Student: What is the target?

Tutor: Shikimate kinase from Listeria, an enzyme of the pathway that makes aromatic amino acids.

Student: Here are the sequences.

Target: MVKQLILTGFMGAGKTTIGELLAQKMALPFIDIDKMIEKEQGKSIRAIFDTEGEEVFRKMEQAKLTDLRETSAVISTGGGIVLNEMNQTLLIQHPAPVFYLKTSPKIFLNRLRNDKTRPLLQAKTSEEVIAIFESRTPLYEKTANYVITTDHKDPYEIADEILAQIQ

Starting minibinder, 67 residues: MSRTPLEEYERLYDEFKDRPDDLDEALEAFLEFLREAKEEGNASQEQVDYFTEEFLEALQELAERAQ

Backbone model:
């Protein structure tokens, strides 16, 4: 029986909602690495970034991946975890299956728009968001055992798709 | 004495957290701020990338709560 899995993906991919559903269905705890770091440090990720910098924060992520290696849980990671090469290596070598939750950037942007009769965001703004998604996609794919597209699926469908892969 | 990316993040979040119908407007305003800050030498590309991602995540959470 699989007793651990890891969720990666860009923010807004539903890692928390899907992770909590998976944890429920698997009778495992749900662990969000970012929340764990914030609790231990007594400050937000933004404050850690501002006061200690990105490199220090990526080492905190690295420590959590290492410490949780044998922990039975559904684990959610921050969207930037794949930006650090050591964290990439830790994910690739991790004994738990890693699931990349892939959401198209246009679906993400459409969620911010209330009135569907209005044009999408200005082209420059859309291009900037798409560029961030595109820069991350190869890193998420390289570090994942499974890629699960989330577009047009509800969270229960996605959780069931993930459970099917580990049976 | 220009605002920092963090100060503008907080200002826009506070303005739009109770306006979930206007979150695309919040995003456009913030990215315009970041573009101008970078052009003026008041933000690095690293700061632009980081704060763009943070604000997108915050807005997505607000959009999800409104559904």

Where do they meet?

Tutor: The site combines polar and hydrophobic side chains from several target helices and loops, including M11, the stretch from I45 to F57, and the one from F108 to R136. The binder faces it mostly with helices 2 and 3. All the structures and binding changes here are computed predictions, not measurements.

Student: What does R35->F do, in binder helix 2?

Tutor: R35 forms a salt bridge with target E128 and lies against the similarly charged K124. The candidate ranks worse. Phenylalanine touches both residues but cannot pair with E128, which probably costs more than relieving the repulsion gains.

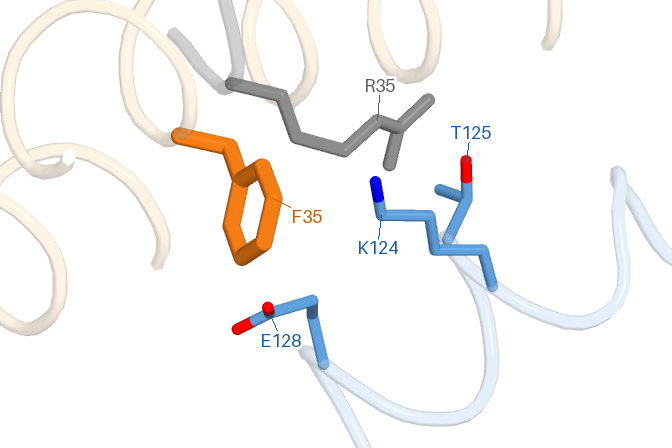
R35->F beside target K124, T125 and E128, with the old side chain gray, the new one orange and target residues blue. Here and below, any dashes link polar atoms that lie close in one sampled model; the text counts only contacts that most of the models share.

Student: How about L27->F/Q47->K?

Tutor: L27, in helix 2, rests on target L121 and T125, while Q47, in helix 3, has no lasting partner. The pair is predicted to strengthen binding, and this becomes the template, the design that further mutations build on. F27 also reaches target L112 and V129, and K47 forms a salt bridge with target D50. Either fuller hydrophobic contact or the new charge pair could be responsible.

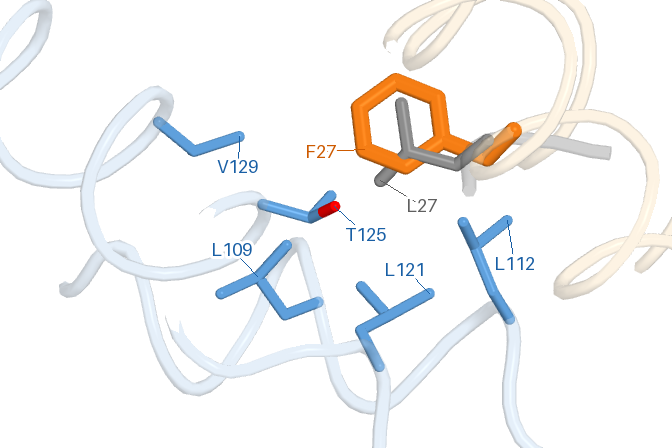
L27->F among target L109, L112, L121, T125 and V129.

Student: And R35->E/E57->D?

Tutor: R35 now donates a hydrogen bond to target T125, besides contacting K124 and E128. E57, in helix 3, touches target M11. This candidate scores far below the template. D57 stays against M11, but E35 has no stable contact, and binder E28 loses its hydrogen bond to T125. Repulsion between E35 and E128 is plausible, though this pair alone cannot assign the blame.

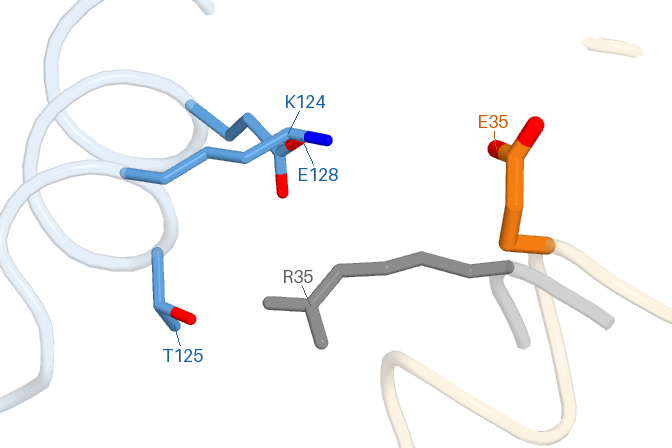
R35->E near target K124, T125 and E128.

Student: What happens with Y50->F in helix 3?

Tutor: Y50 lies against target I45, R46 and F49, and hydrogen bonds to the R46 backbone. The calculation favors the mutation, so it joins the template. F50 keeps those neighbors without the hydrogen bond, and binder L56 gains contact with target F108 and L109. Perhaps the hydroxyl does not repay the cost of burying it, or its removal lets the helix settle differently.

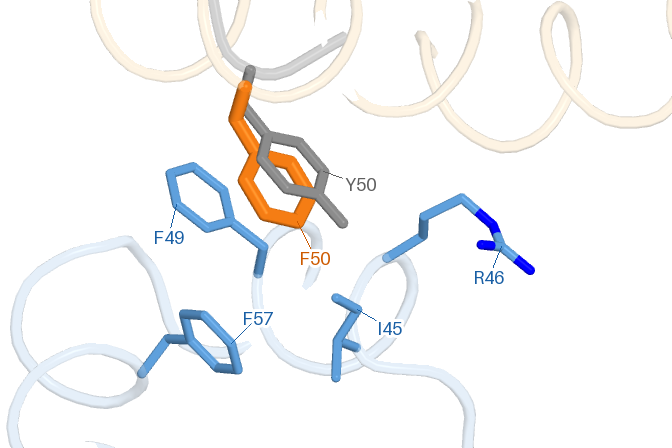
Y50->F with target I45, R46, F49 and F57.

Student: What about L23->Q/E57->Q?

Tutor: L23, in helix 2, only grazes target L112, and E57 leans on target M11. The ranking is about the same, so the template stands. Both glutamines keep the old contacts, suggesting that these depend little on leucine's hydrophobicity or glutamate's charge.

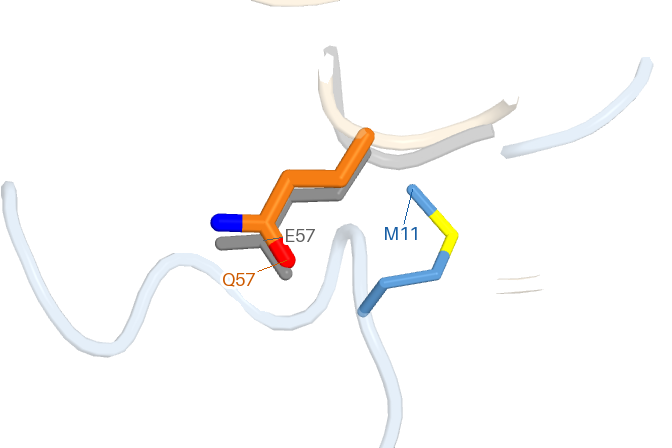
E57->Q beside target M11.

Student: And E57->D alone?

Tutor: Again the starting contact is with target M11. The candidate scores level with the template and is not kept. D57 holds that contact and adds a hydrogen bond to the target G12 backbone, with no evident benefit. This points to R35->E as the likely cause of the earlier large drop, although the template has since changed.

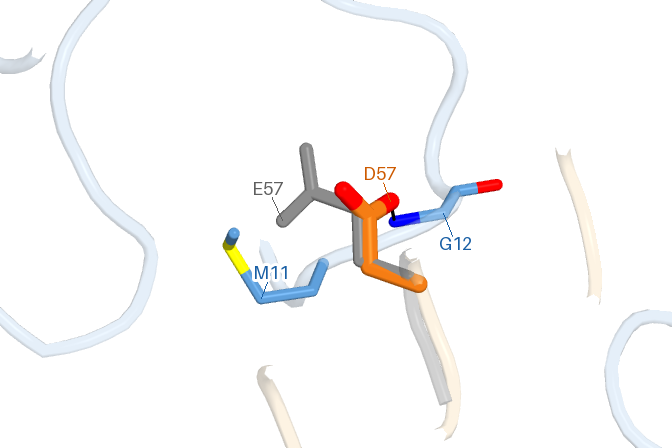
E57->D next to target M11 and G12.

Student: What does L6->K do in helix 1?

Tutor: L6 sits against target R46, A47 and D50. The modelled interaction gets weaker. K6 still touches A47 and D50, but loses R46 and forms no salt bridge with D50. A positive charge may be unwelcome so near the arginine.

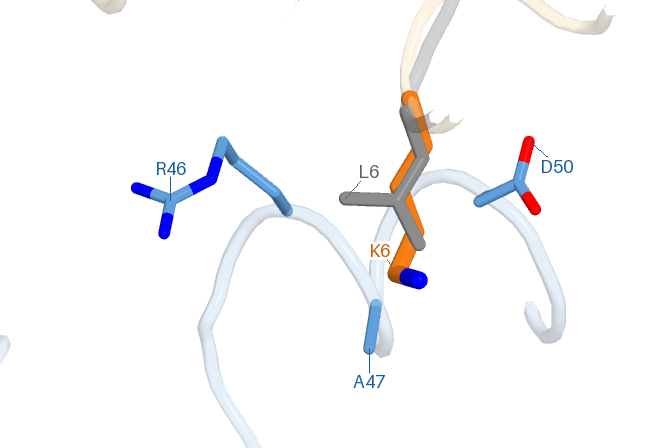
L6->K near target R46, A47 and D50.

Student: How does L56->F fare in helix 3?

Tutor: L56 nestles among target M11, F108, L109 and L112. The candidate ranks better and becomes the template. F56 keeps these contacts and reaches target G12. Binder F27 now meets L109 and binder T52 meets M11, although binder Q60 loses its hold on F108. The larger ring probably fills this hydrophobic patch more completely.

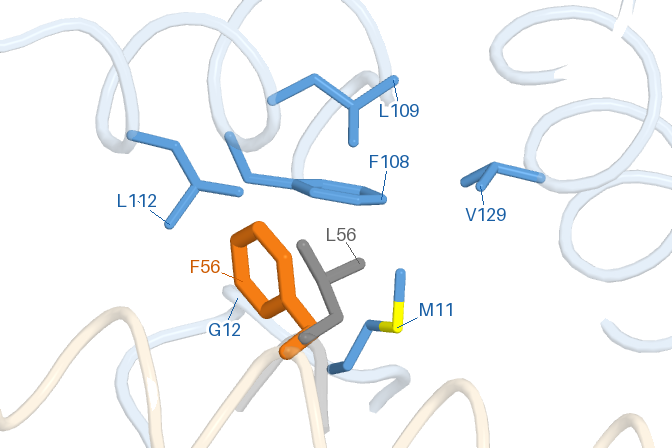
L56->F among target M11, G12, F108, L109, L112 and V129.

Student: What about reversing a charge with R65->E?

Tutor: R65, late in helix 3, has no regular contact with the target. Predicted binding is essentially unchanged, and R65 stays. Glutamate finds no partner either, so the position seems too remote for its charge to matter.

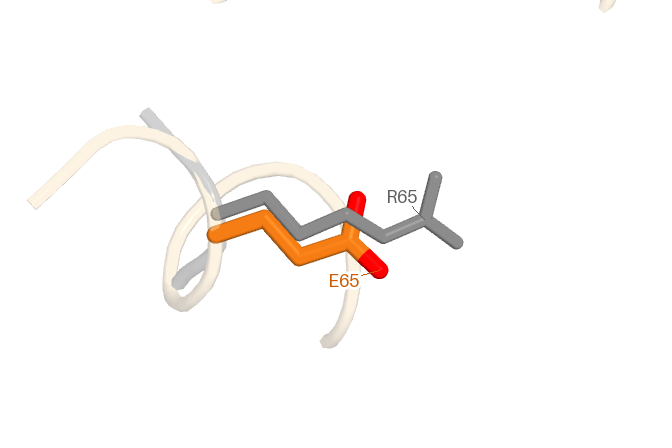
R65->E, with no target residue close enough to draw.

Student: And Q67->K, at the binder's tail?

Tutor: Q67 just brushes target N114. The calculation shows no real preference, so the template remains. K67 makes no lasting contact, and there was probably little to lose. A new backbone hydrogen bond between binder D21 and target R118 brings no apparent gain.

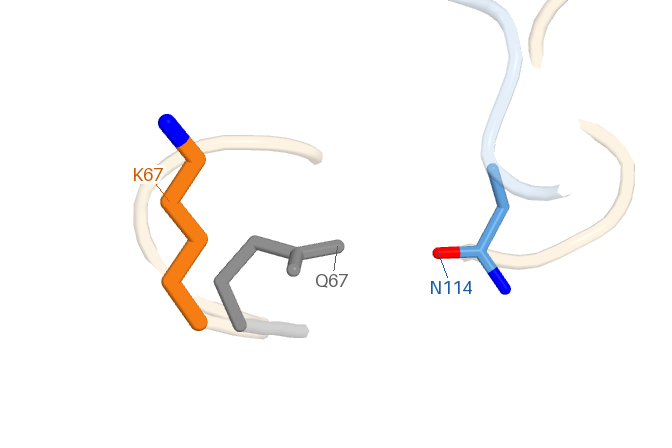
Q67->K near target N114.

Student: What does E46->D do in helix 3?

Tutor: Binder E46 touches target E54, placing like charges together. The candidate ranks alongside the template and is set aside. Aspartate keeps both the contact and the charge, so shortening the side chain presumably leaves any repulsion in place.

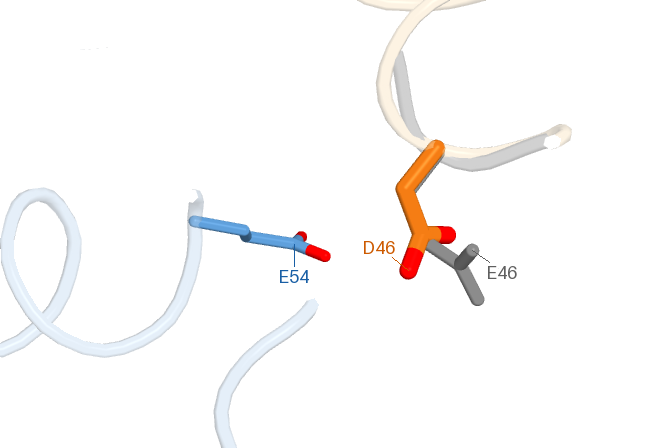
E46->D beside target E54.

Student: How about P20->S?

Tutor: P20, in the loop before helix 2, skims target N114. The modelled interaction holds about steady, and proline stays. S20 has no persistent contact, so that glancing touch seems to contribute little.

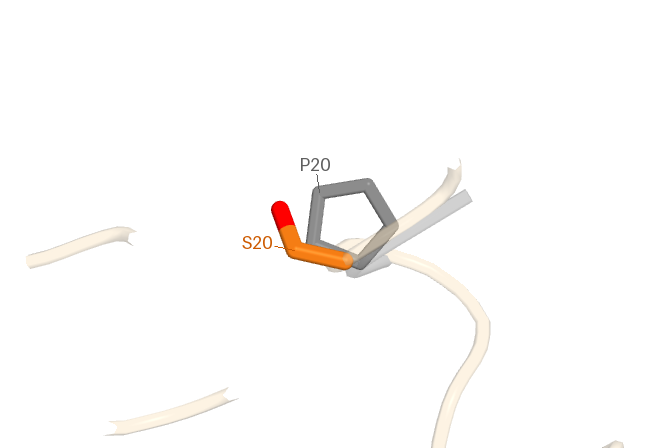
P20->S, with no target residue within drawing range.

Student: And D24->Y in helix 2?

Tutor: D24 forms a salt bridge with target R118. This candidate scores about even with the template and is not carried forward. Tyrosine gives up the bridge and lies against target L112 and R113, while binder E28 loses its hydrogen bond to target T125. The new packing may offset the lost polar contacts.

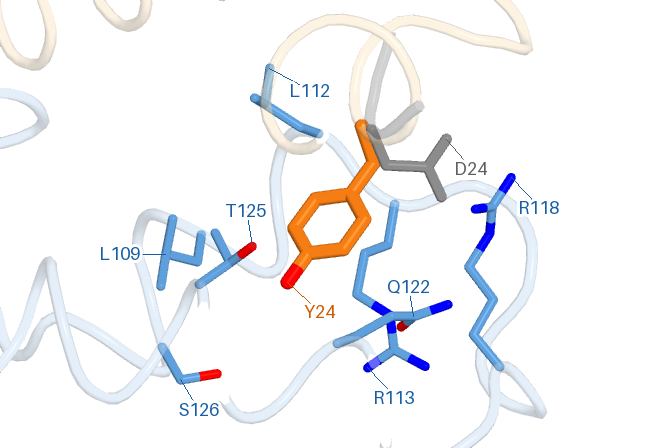
D24->Y with surrounding target residues, including L112, R113, R118 and T125.

Student: What happens with D22->W/E46->I?

Tutor: D22, in the loop, also pairs with target R118, and E46 sits by target E54. The pair is strongly disfavored by the calculation. W22 hardly reaches R118, while I46 touches target F49 and E54. Binder F27 also loses target L109 and L112, and binder D21 loses its hydrogen bond to target N114. The lost bridge and disturbed hydrophobic packing could explain the drop, but neither mutation can be singled out.

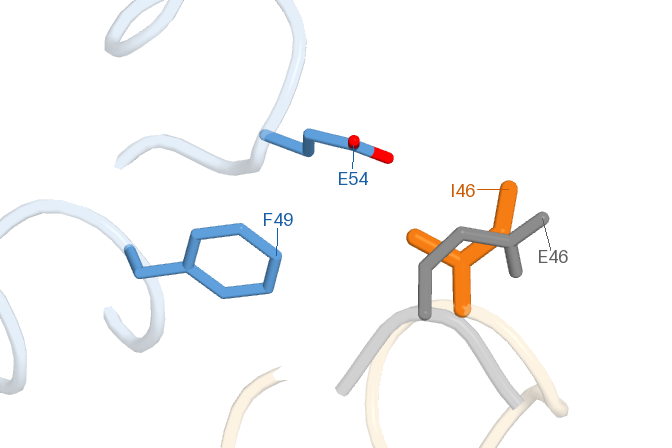
E46->I next to target F49 and E54.

Student: What about D21->A in that loop?

Tutor: D21 makes the hydrogen bond to target N114. The ranking hardly moves, and the template is unchanged. Alanine keeps only a faint contact with N114, so the bond appears dispensable, perhaps because water can replace it.

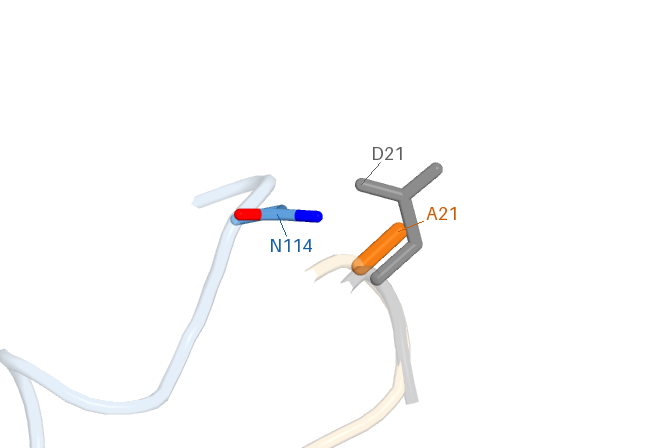
D21->A near target N114.

Student: And L6->H/D21->S?

Tutor: In this template L6 touches target A47 and D50, and D21 bonds to target N114. Predicted binding stays much the same, so neither mutation is kept. H6 contacts target R46 as well, S21 rests against N114 without the bond, and binder E32 gains a salt bridge with target K124. Histidine, being mostly uncharged, may suit the spot near R46 better than lysine, though the accompanying mutation clouds the comparison.

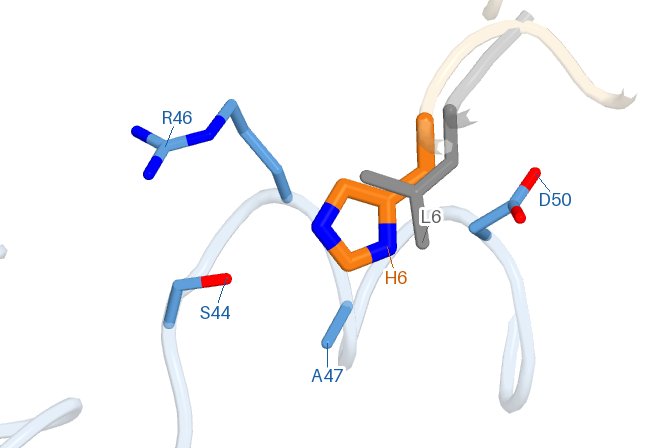
L6->H with target S44, R46, A47 and D50.

Student: What does F51->P do in helix 3?

Tutor: F51 lies against target R46. The candidate ranks far worse. The prediction cannot place this binder reliably, so there are no new contacts to interpret. Proline lacks the backbone hydrogen that a helix needs, and probably distorts the one carrying much of the interface, besides removing the aromatic ring.

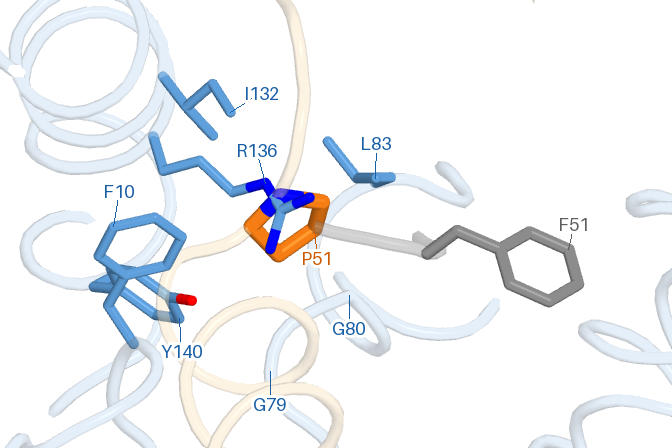
F51->P laid onto the template's pose, with nearby target residues including F10, G79, G80, I132 and R136.

Student: Which design comes out best overall?

Tutor: The one carrying L27->F/Q47->K/Y50->F/L56->F. It scores far above the start, and its interface is predicted with confidence.

Final sequence: MSRTPLEEYERLYDEFKDRPDDLDEAFEAFLEFLREAKEEGNASQEKVDFFTEEFFEALQELAERAQ

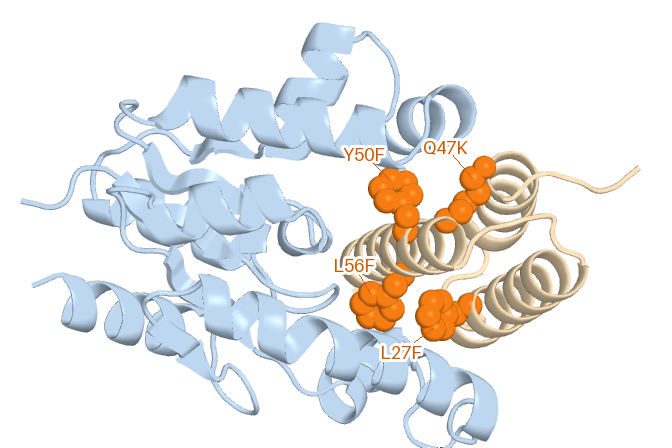
The final complex, with the target pale blue, the binder pale orange and the side chains that differ from the start as orange spheres.

Student: So what does this target want from a binder?

Tutor: The predictions favor large hydrophobic side chains at the center. Binder F56 fits against target M11, F108, L109 and L112, and binder F50 against target I45, R46, F49 and F57, where it is preferred to tyrosine. Binder F27 covers the neighboring patch around target L112, L121 and V129, though its benefit is not separated from that of binder K47 pairing with target D50.

Around that center, they favor keeping binder R35 opposite target E128. The best model also pairs binder E53 with target R136, binder E54 with target R46, and binder D22, D24 and E25 with target R118, although D24 can give way to tyrosine. Binder positions 20, 21, 57, 65 and 67 look tolerant of the substitutions tried, and an extra hydrogen bond is no guarantee of a better rank.

The predictions argue against phenylalanine and probably glutamate at binder position 35, lysine at 6, the combination D22->W/E46->I, and proline at 51 in the middle of helix 3.